Student: The target is a DUF2470 domain-containing protein from Euzebya: MGDGRAPAGTLPPMSDYQRAVDHMNADHADALVDIVRHVTGMHVTGVTITSMDDRGFDVEIVDDDTTGTARIPFPDGPIDPSAVRQVMVDMTRRARDEA

The starting design is a 90-residue minibinder: SAEAELTLSAEIPIGPGKPLRITISQEREKISRAEARSQGRFMLKLLKVLRRRAADADARAAVDELRRELEARQAKYPDSPLRLEVEELR

The predicted pose of the binder on its target:
């Protein structure tokens, strides 16, 4: 038995991926919409990252009155948590350059 | 196996751009029918967009086949969630 207040001891400290998720959702919603438009062609209402790992991220997509879920792989993988910010910047720039 | 995740996958040439690999998977877990219908409508919107962007008649036919297979699977599993993966190919 753990120390009574131990966190769920099997999870790695994925706080760096989770911090990136929280940051993107809070401050870069436009970038997520642009990334989804780039990969799908859809001009959607909103995008929220629901999870992230070293190979990509999962999103919930809202398009008017419909919702969907999708997995968007990082272009090259796997990536370290310290690289996530730059990879997301690169994906956003690519999406905006090809618009 | 029969209990494995069901998937549909196609590579779709899109206009002057690179081909896309579209993977639609259907998970075994159940969700509400309203939620599943919303996901189904989303996927059909996506396929309509891809059909408009398709490079030629063969690419449009591939999208039409994917739509038909998606509709058949939704009829068979009306409350199973749908998940999309989109990959730009080189």
């Amino acid at each position: 038995m753990g120390d009574g207040r131990a966190p769920a001891g099997t999870l790695p400290p994925m706080s760096d991926y989770q911090r990136a998720v929280d940051h993107m959702n809070a401050d870069h919603a436009d970038a997520l919409v642009d990334i989804v438009r780039h990969v799908t062609g859809m001009h959607v209402t909103g995008v929220t990252i629901t999870s992230m790992d070293d190979r990509g991220f999962d999103v919930e997509i809202v398009d008017d009155d419909t919702t969907g879920t999708a997995r968007i792989p990082f272009p090259d993988g796997p990536i370290d948590p310290s690289a996530v910010r730059q990879v997301m910047v690169d994906m956003t720039r690519r999406a905006r350059d090809e618009a | 196996s029969a209990e494995a995740e069901l998937t549909l996958s196609a590579e779709i040439p899109i206009g002057p751009g690179k081909p896309l690999r579209i993977t639609i998977s259907q998970e075994r877990e159940k969700i509400s029918r309203a939620e599943a219908r919303s996901q189904g409508r989303f996927m059909l919107k996506l396929l309509k967009v891809l059909r408009r962007r398709a490079a030629d008649a063969d690419a449009r036919a591939a999208v039409d086949e994917l739509r038909r297979e998606l509709e058949a699977r939704q009829a068979k599993y009306p409350d199973s969630p749908l998940r999309l993966e989109v990959e730009e190919l080189r």

Where do they meet?

Tutor: The binder's first helix lies across target Thr40 to Met42, Ile61 and Asp63 to Gly68. Its third strand runs alongside target Thr69 to Arg71, pairing backbone to backbone. All structures and effects here are computed by comparing predicted complexes, and none is measured.

Student: With the starting design as the current lead, what does Leu82→Pro do? Binder Leu82 makes a backbone hydrogen bond to target Thr69.

Tutor: Predicted affinity decreases sharply. Pro82 has no lasting contact, and binder Leu84 also loses its hold on target Thr69 and Ala70. Proline lacks an amide hydrogen and restricts the backbone, so it probably disrupts the strand pairing.

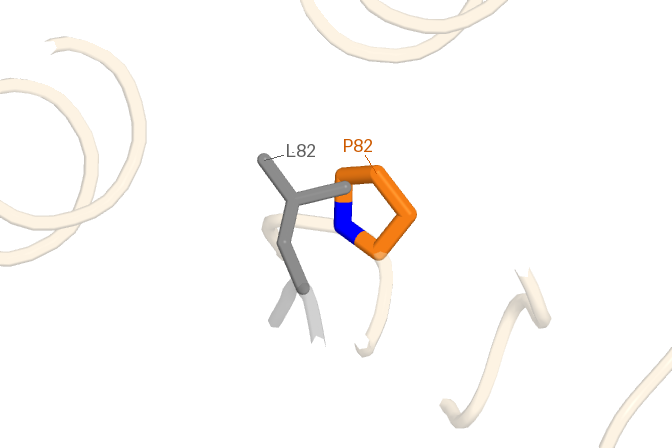
Leu82→Pro, with no target residue near enough to draw; close-ups show old side chains in gray, new ones in orange and target residues in blue. Dashes in these pictures mark polar contacts in a single prediction; some don't hold up in repeat predictions, and the text doesn't count them.

Student: And Leu82→Tyr/Leu84→Met? Leu84 pairs with the backbone of target Thr69 and Arg71 and rests against Ala70.

Tutor: This mutant is predicted to destabilize the complex. Tyr82 keeps the bond to Thr69, while Met84 retains Ala70 and Arg71 but lets go of Thr69. The pairing may be looser, though either replacement could be responsible.

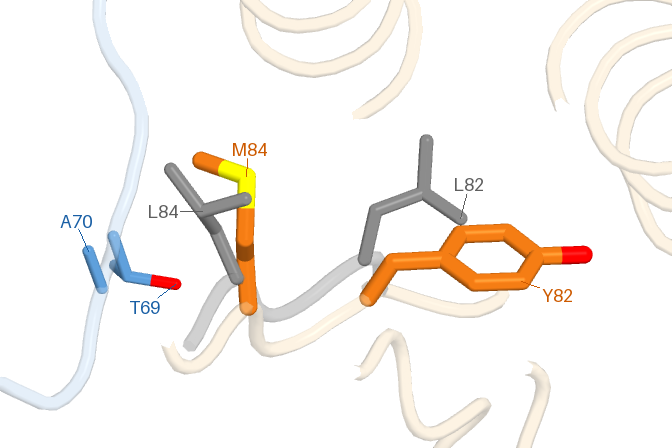
Leu82→Tyr/Leu84→Met beside target Thr69 and Ala70.

Student: Next along that strand, Glu85 leans on target Arg71. What about Glu85→Asp?

Tutor: Predicted affinity is essentially unchanged, and the current lead stays. Asp85 still lies against Arg71, so a shorter acid appears to serve equally well.

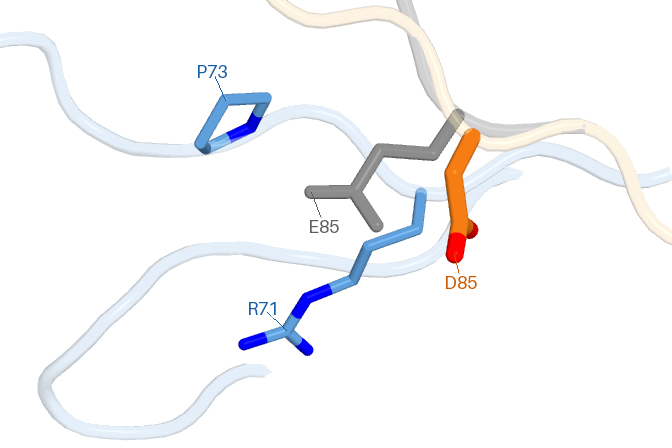
Glu85→Asp with target Arg71 and Pro73.

Student: What of Gln39→Leu/Phe42→Thr in the first helix? Gln39 grazes target Thr67 and Thr69, while Phe42 nestles among Met42, Ile61, Asp63, Thr67 and Gly68.

Tutor: The predicted stability is about the same, and neither replacement is kept. The binder docks differently, however, with neither new residue in steady contact. This therefore says little about whether threonine could fill the ring's original place.

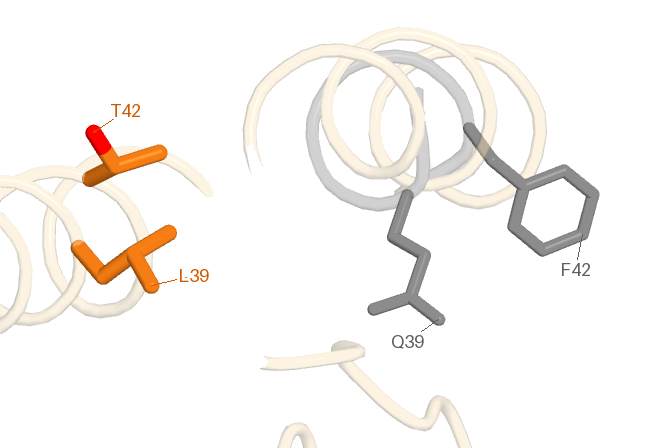
Gln39→Leu/Phe42→Thr, with the old binder laid onto the new pose and no target residue near enough to draw.

Student: How about Leu20→Val/Phe42→Tyr? Leu20, in the second strand, only brushes target Val39.

Tutor: Predicted affinity decreases greatly, and the model cannot place the binder reliably. Tyrosine's hydroxyl might fit poorly near target Met42 and Ile61, but Val20 could also disturb the binder's fold.

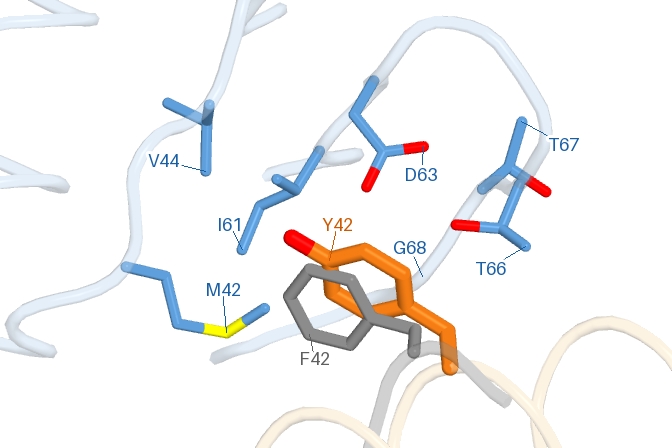
Phe42→Tyr among target Met42, Val44, Ile61, Asp63 and Thr66 to Gly68.

Student: Met43, in the first helix, makes glancing contact with target Thr69. What follows from Met43→Gln?

Tutor: A decrease in predicted affinity. Gln43 has no stable contact, and hydrogen bonds disappear from binder Lys45 to target Asp63 and from Leu82 to Thr69. Methionine may help seat the helix and strand together, which a polar amide would do less well.

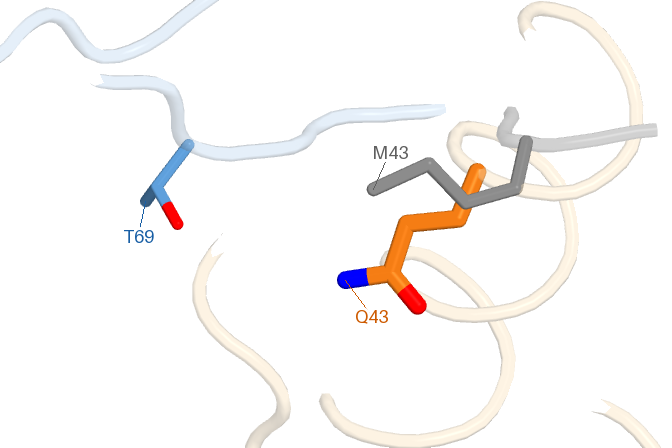
Met43→Gln near target Thr69.

Student: And Gln39→Leu/Glu88→Gln? Gln39 skims target Thr67 and Thr69, and Glu88, in the third strand, hydrogen-bonds to target His38.

Tutor: The pair is predicted to destabilize the complex severely. The binder sits in another orientation, with neither residue engaging the target. Losing the acid may matter, but Leu39 has now appeared twice with altered docking, so the cause is unresolved.

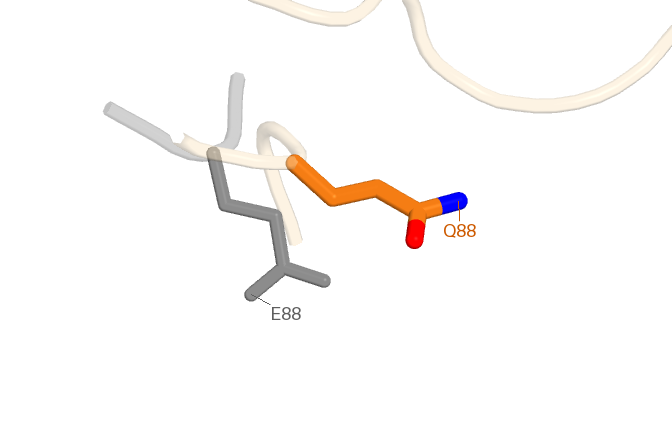
Gln39→Leu/Glu88→Gln, showing position 88 with the old binder laid onto the new pose and no target residue in range.

Student: What happens with Ser32→Thr/Ser38→Asn? Ser32 is in a loop with no regular target contact; Ser38, in the first helix, hydrogen-bonds to target Thr67, including its backbone.

Tutor: Predicted affinity increases, making this the current lead. Asn38 keeps the bond to Thr67's backbone. Binder Lys45 gains packing against target Met42 and Asp63, and Arg53 reaches Val39's backbone, although the bonds from Lys45 to Asp63's backbone and Leu82 to Thr69 drop out. The longer amide may suit this polar edge, but Thr32 could contribute too.

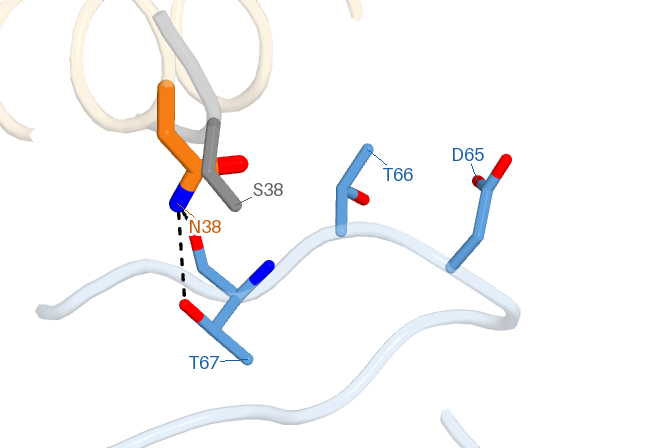
Ser32→Thr/Ser38→Asn, showing position 38 with target Asp65, Thr66 and Thr67.

Student: Leu6, in the first strand, and Arg73, in the second helix, make no steady target contact. What does Leu6→Asn/Arg73→Ala do?

Tutor: It is predicted to stabilize the complex and becomes the current lead, retaining Thr32 and Asn38. Neither new residue engages the target. Asn38 now also bonds to target Asp65's backbone and rests on Thr66, while binder Val49 loses target Met42. Any influence is presumably indirect; the contacts don't reveal how it arises.

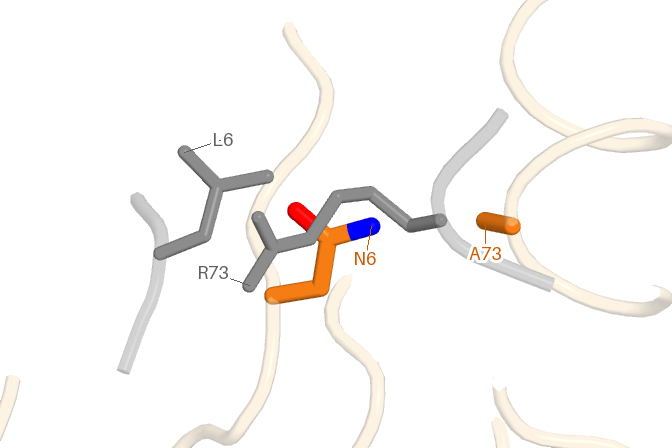
Leu6→Asn/Arg73→Ala, with no target residue near enough to draw.

Student: What about Phe42→Leu/Arg83→Thr? Phe42 occupies its patch around target Met42 and Ile61. Arg83, in the third strand, forms a salt bridge with target Asp58 but lies near the like charge of Arg71.

Tutor: Predicted affinity decreases steeply, and the binder shifts. Leu42 reaches only Thr66 and Gly68, Thr83 loses the salt bridge, and binder Asn38 and Lys45 release target Asp65. Both reduced packing and the lost charge pair are plausible causes.

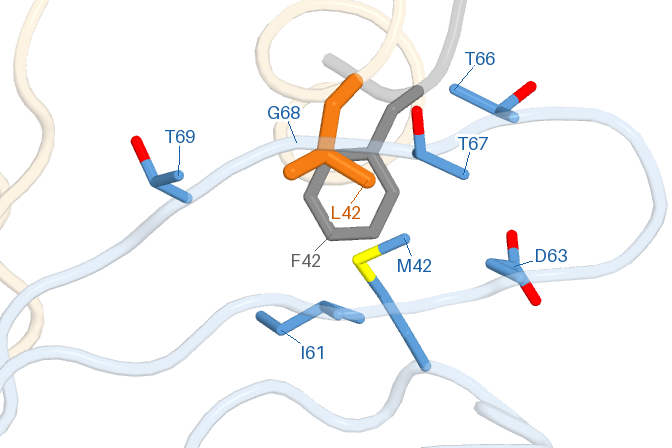
Phe42→Leu/Arg83→Thr, showing position 42 with target Met42, Ile61, Asp63 and Thr66 to Thr69.

Student: Leu46, a helical turn beyond Phe42, sits against target Thr40 and Met42. How does Leu46→Phe fare?

Tutor: The model predicts a large destabilization. The binder adopts another pose, in which Phe46 has no consistent contact. The rigid ring is probably too bulky for the space leucine occupies.

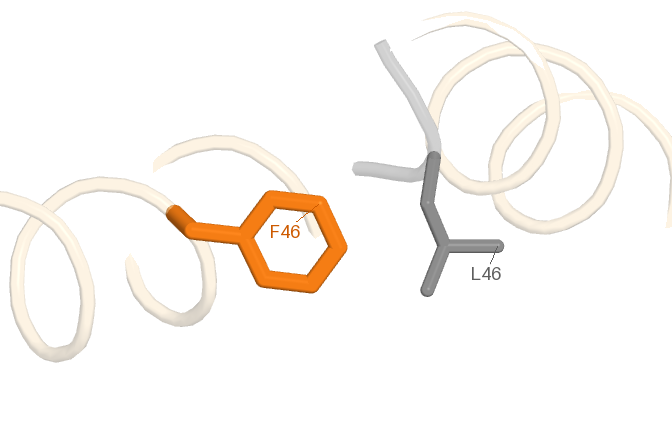
Leu46→Phe, with the old binder laid onto the new pose and no target residue in range.

Student: Returning to Glu85, against target Arg71, what does Glu85→Val give?

Tutor: No appreciable change in predicted affinity, so Glu85 stays. Val85 touches both Arg71 and Pro73, and binder Val86 gains backbone pairing with Arg71, but Asn38 loses contacts around target Asp65 to Thr67. Negative charge seems unnecessary at position 85.

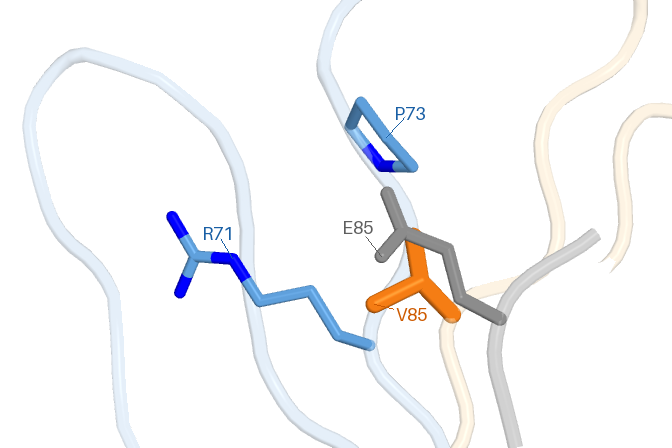
Glu85→Val with target Arg71 and Pro73.

Student: And Asn38→Ser/Leu82→Ile? In the current lead, Asn38 contacts target Asp65, Thr66 and Thr67, and Leu82 again has its backbone bond to Thr69.

Tutor: Here predicted affinity decreases. Ile82 preserves that bond, but Ser38 holds only Thr67's backbone, and binder Lys45 loses its salt bridge to Asp65. This fits a preference for asparagine's longer reach, although an effect of Ile82 cannot be excluded.

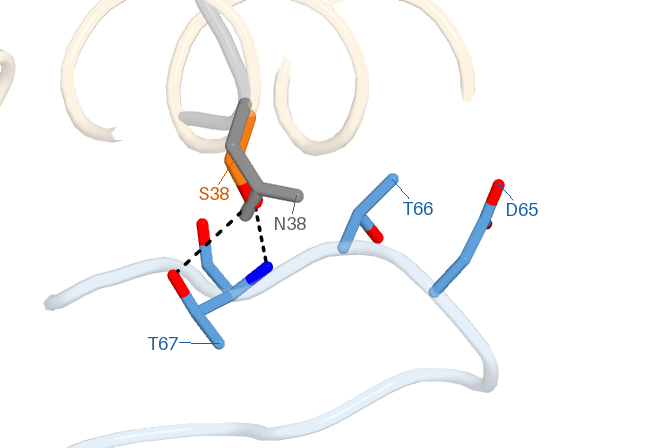
Asn38→Ser/Leu82→Ile, showing position 38 with target Asp65, Thr66 and Thr67.

Student: What about Gln39→Ser/Glu85→Asn? Gln39 lightly touches target Thr67 and Thr69, and Glu85 lies on Arg71.

Tutor: That is predicted to destabilize the complex strongly. Ser39 grazes only Thr67, Asn85 stays on Arg71, and the salt bridge from binder Lys45 to target Asp65 goes. Since position 85 tolerates aspartate and valine, suspicion falls on Ser39, but these modest contact changes don't account for so large an effect.

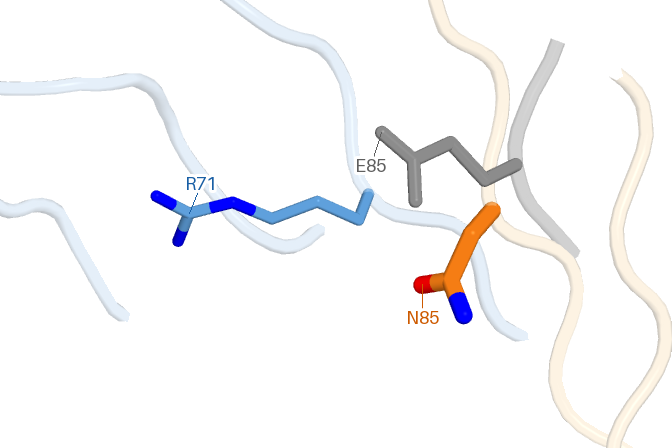
Gln39→Ser/Glu85→Asn, showing position 85 with target Arg71.

Student: Glu11, in the first strand, has no persistent target contact. What does Glu11→Ile do?

Tutor: Predicted affinity increases, and this mutant takes over as the current lead. Ile11 does not engage the target either. Elsewhere, binder Lys45 gains a hydrogen bond to target Thr66, Val49 regains Met42 and Arg53 bonds to Thr40's backbone, while Asn38 gives up a bond to Thr67. Isoleucine favors strands and may steady the binder's sheet, though the contacts cannot establish that.

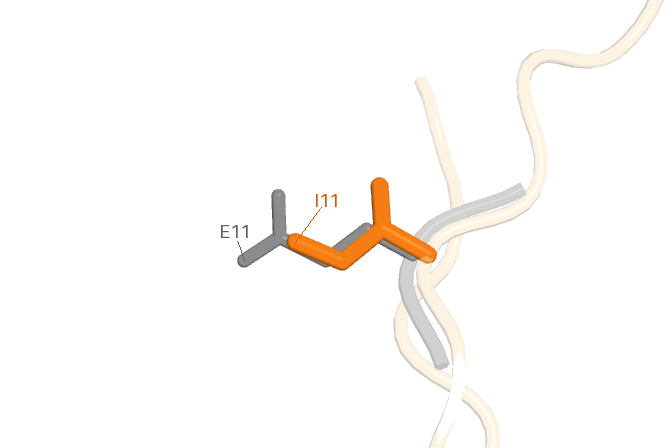
Glu11→Ile, with no target residue near enough to draw.

Student: And Phe42→Ser/Leu46→Gln? Both old side chains press on target Met42, with Phe42 also against Ile61 and Leu46 against Thr40.

Tutor: There is a large decrease in predicted affinity, and no dependable pose emerges. Polar side chains probably strip this helix face of the nonpolar surface that covers target Met42, though their separate effects are unknown.

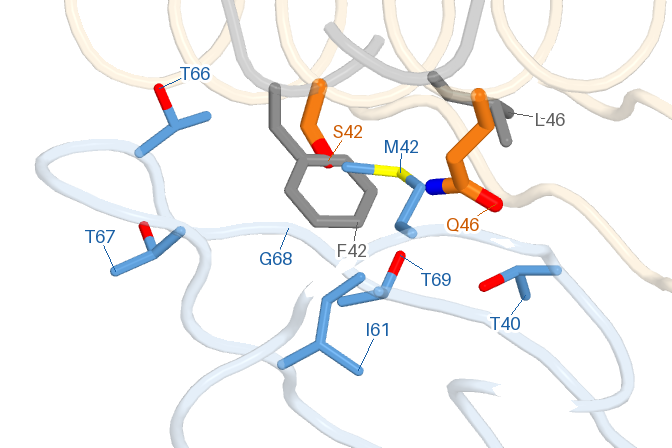
Phe42→Ser/Leu46→Gln with target Thr40, Met42, Ile61 and Thr66 to Thr69.

Student: Which design is best overall?

Tutor: The one carrying Leu6→Asn/Glu11→Ile/Ser32→Thr/Ser38→Asn/Arg73→Ala. Its interface is confidently modelled, and its predicted affinity is far above that of the start: SAEAENTLSAIIPIGPGKPLRITISQEREKITRAEARNQGRFMLKLLKVLRRRAADADARAAVDELRRELEAAQAKYPDSPLRLEVEELR

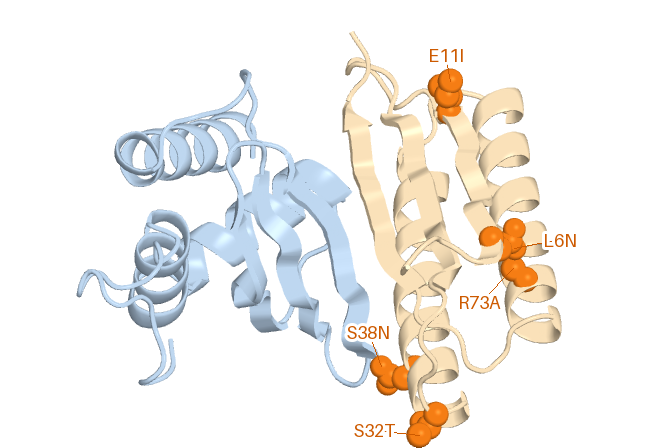
The final complex, with the target pale blue, the binder pale orange and side chains that differ from the start as orange spheres.

Student: So what does this target want from a binder?

Tutor: The predictions favor a nonpolar helix face over target Met42, formed by binder Phe42, Leu46 and Val49, with Met43 retained alongside. Polar residues border it: Asn38 bonds to the backbone of target Asp65 and Thr67, Arg41 and Lys45 pair with target Asp65 and Asp63 respectively, and Arg53 reaches Thr40's backbone.

They also favor a strand that pairs with target Thr69 to Arg71 through binder Leu82 and Leu84, with Arg83 meeting target Asp58. Position 85 accepts an acid or valine. Positions away from the interface can help too, as Ile11 shows.

The models argue against proline at binder position 82, an aromatic ring at 46, glutamine at 43, and making 42 and 46 polar together. Replacing Gln39 or Phe42 never improves the prediction and often alters the docking, although each is only ever changed alongside another residue.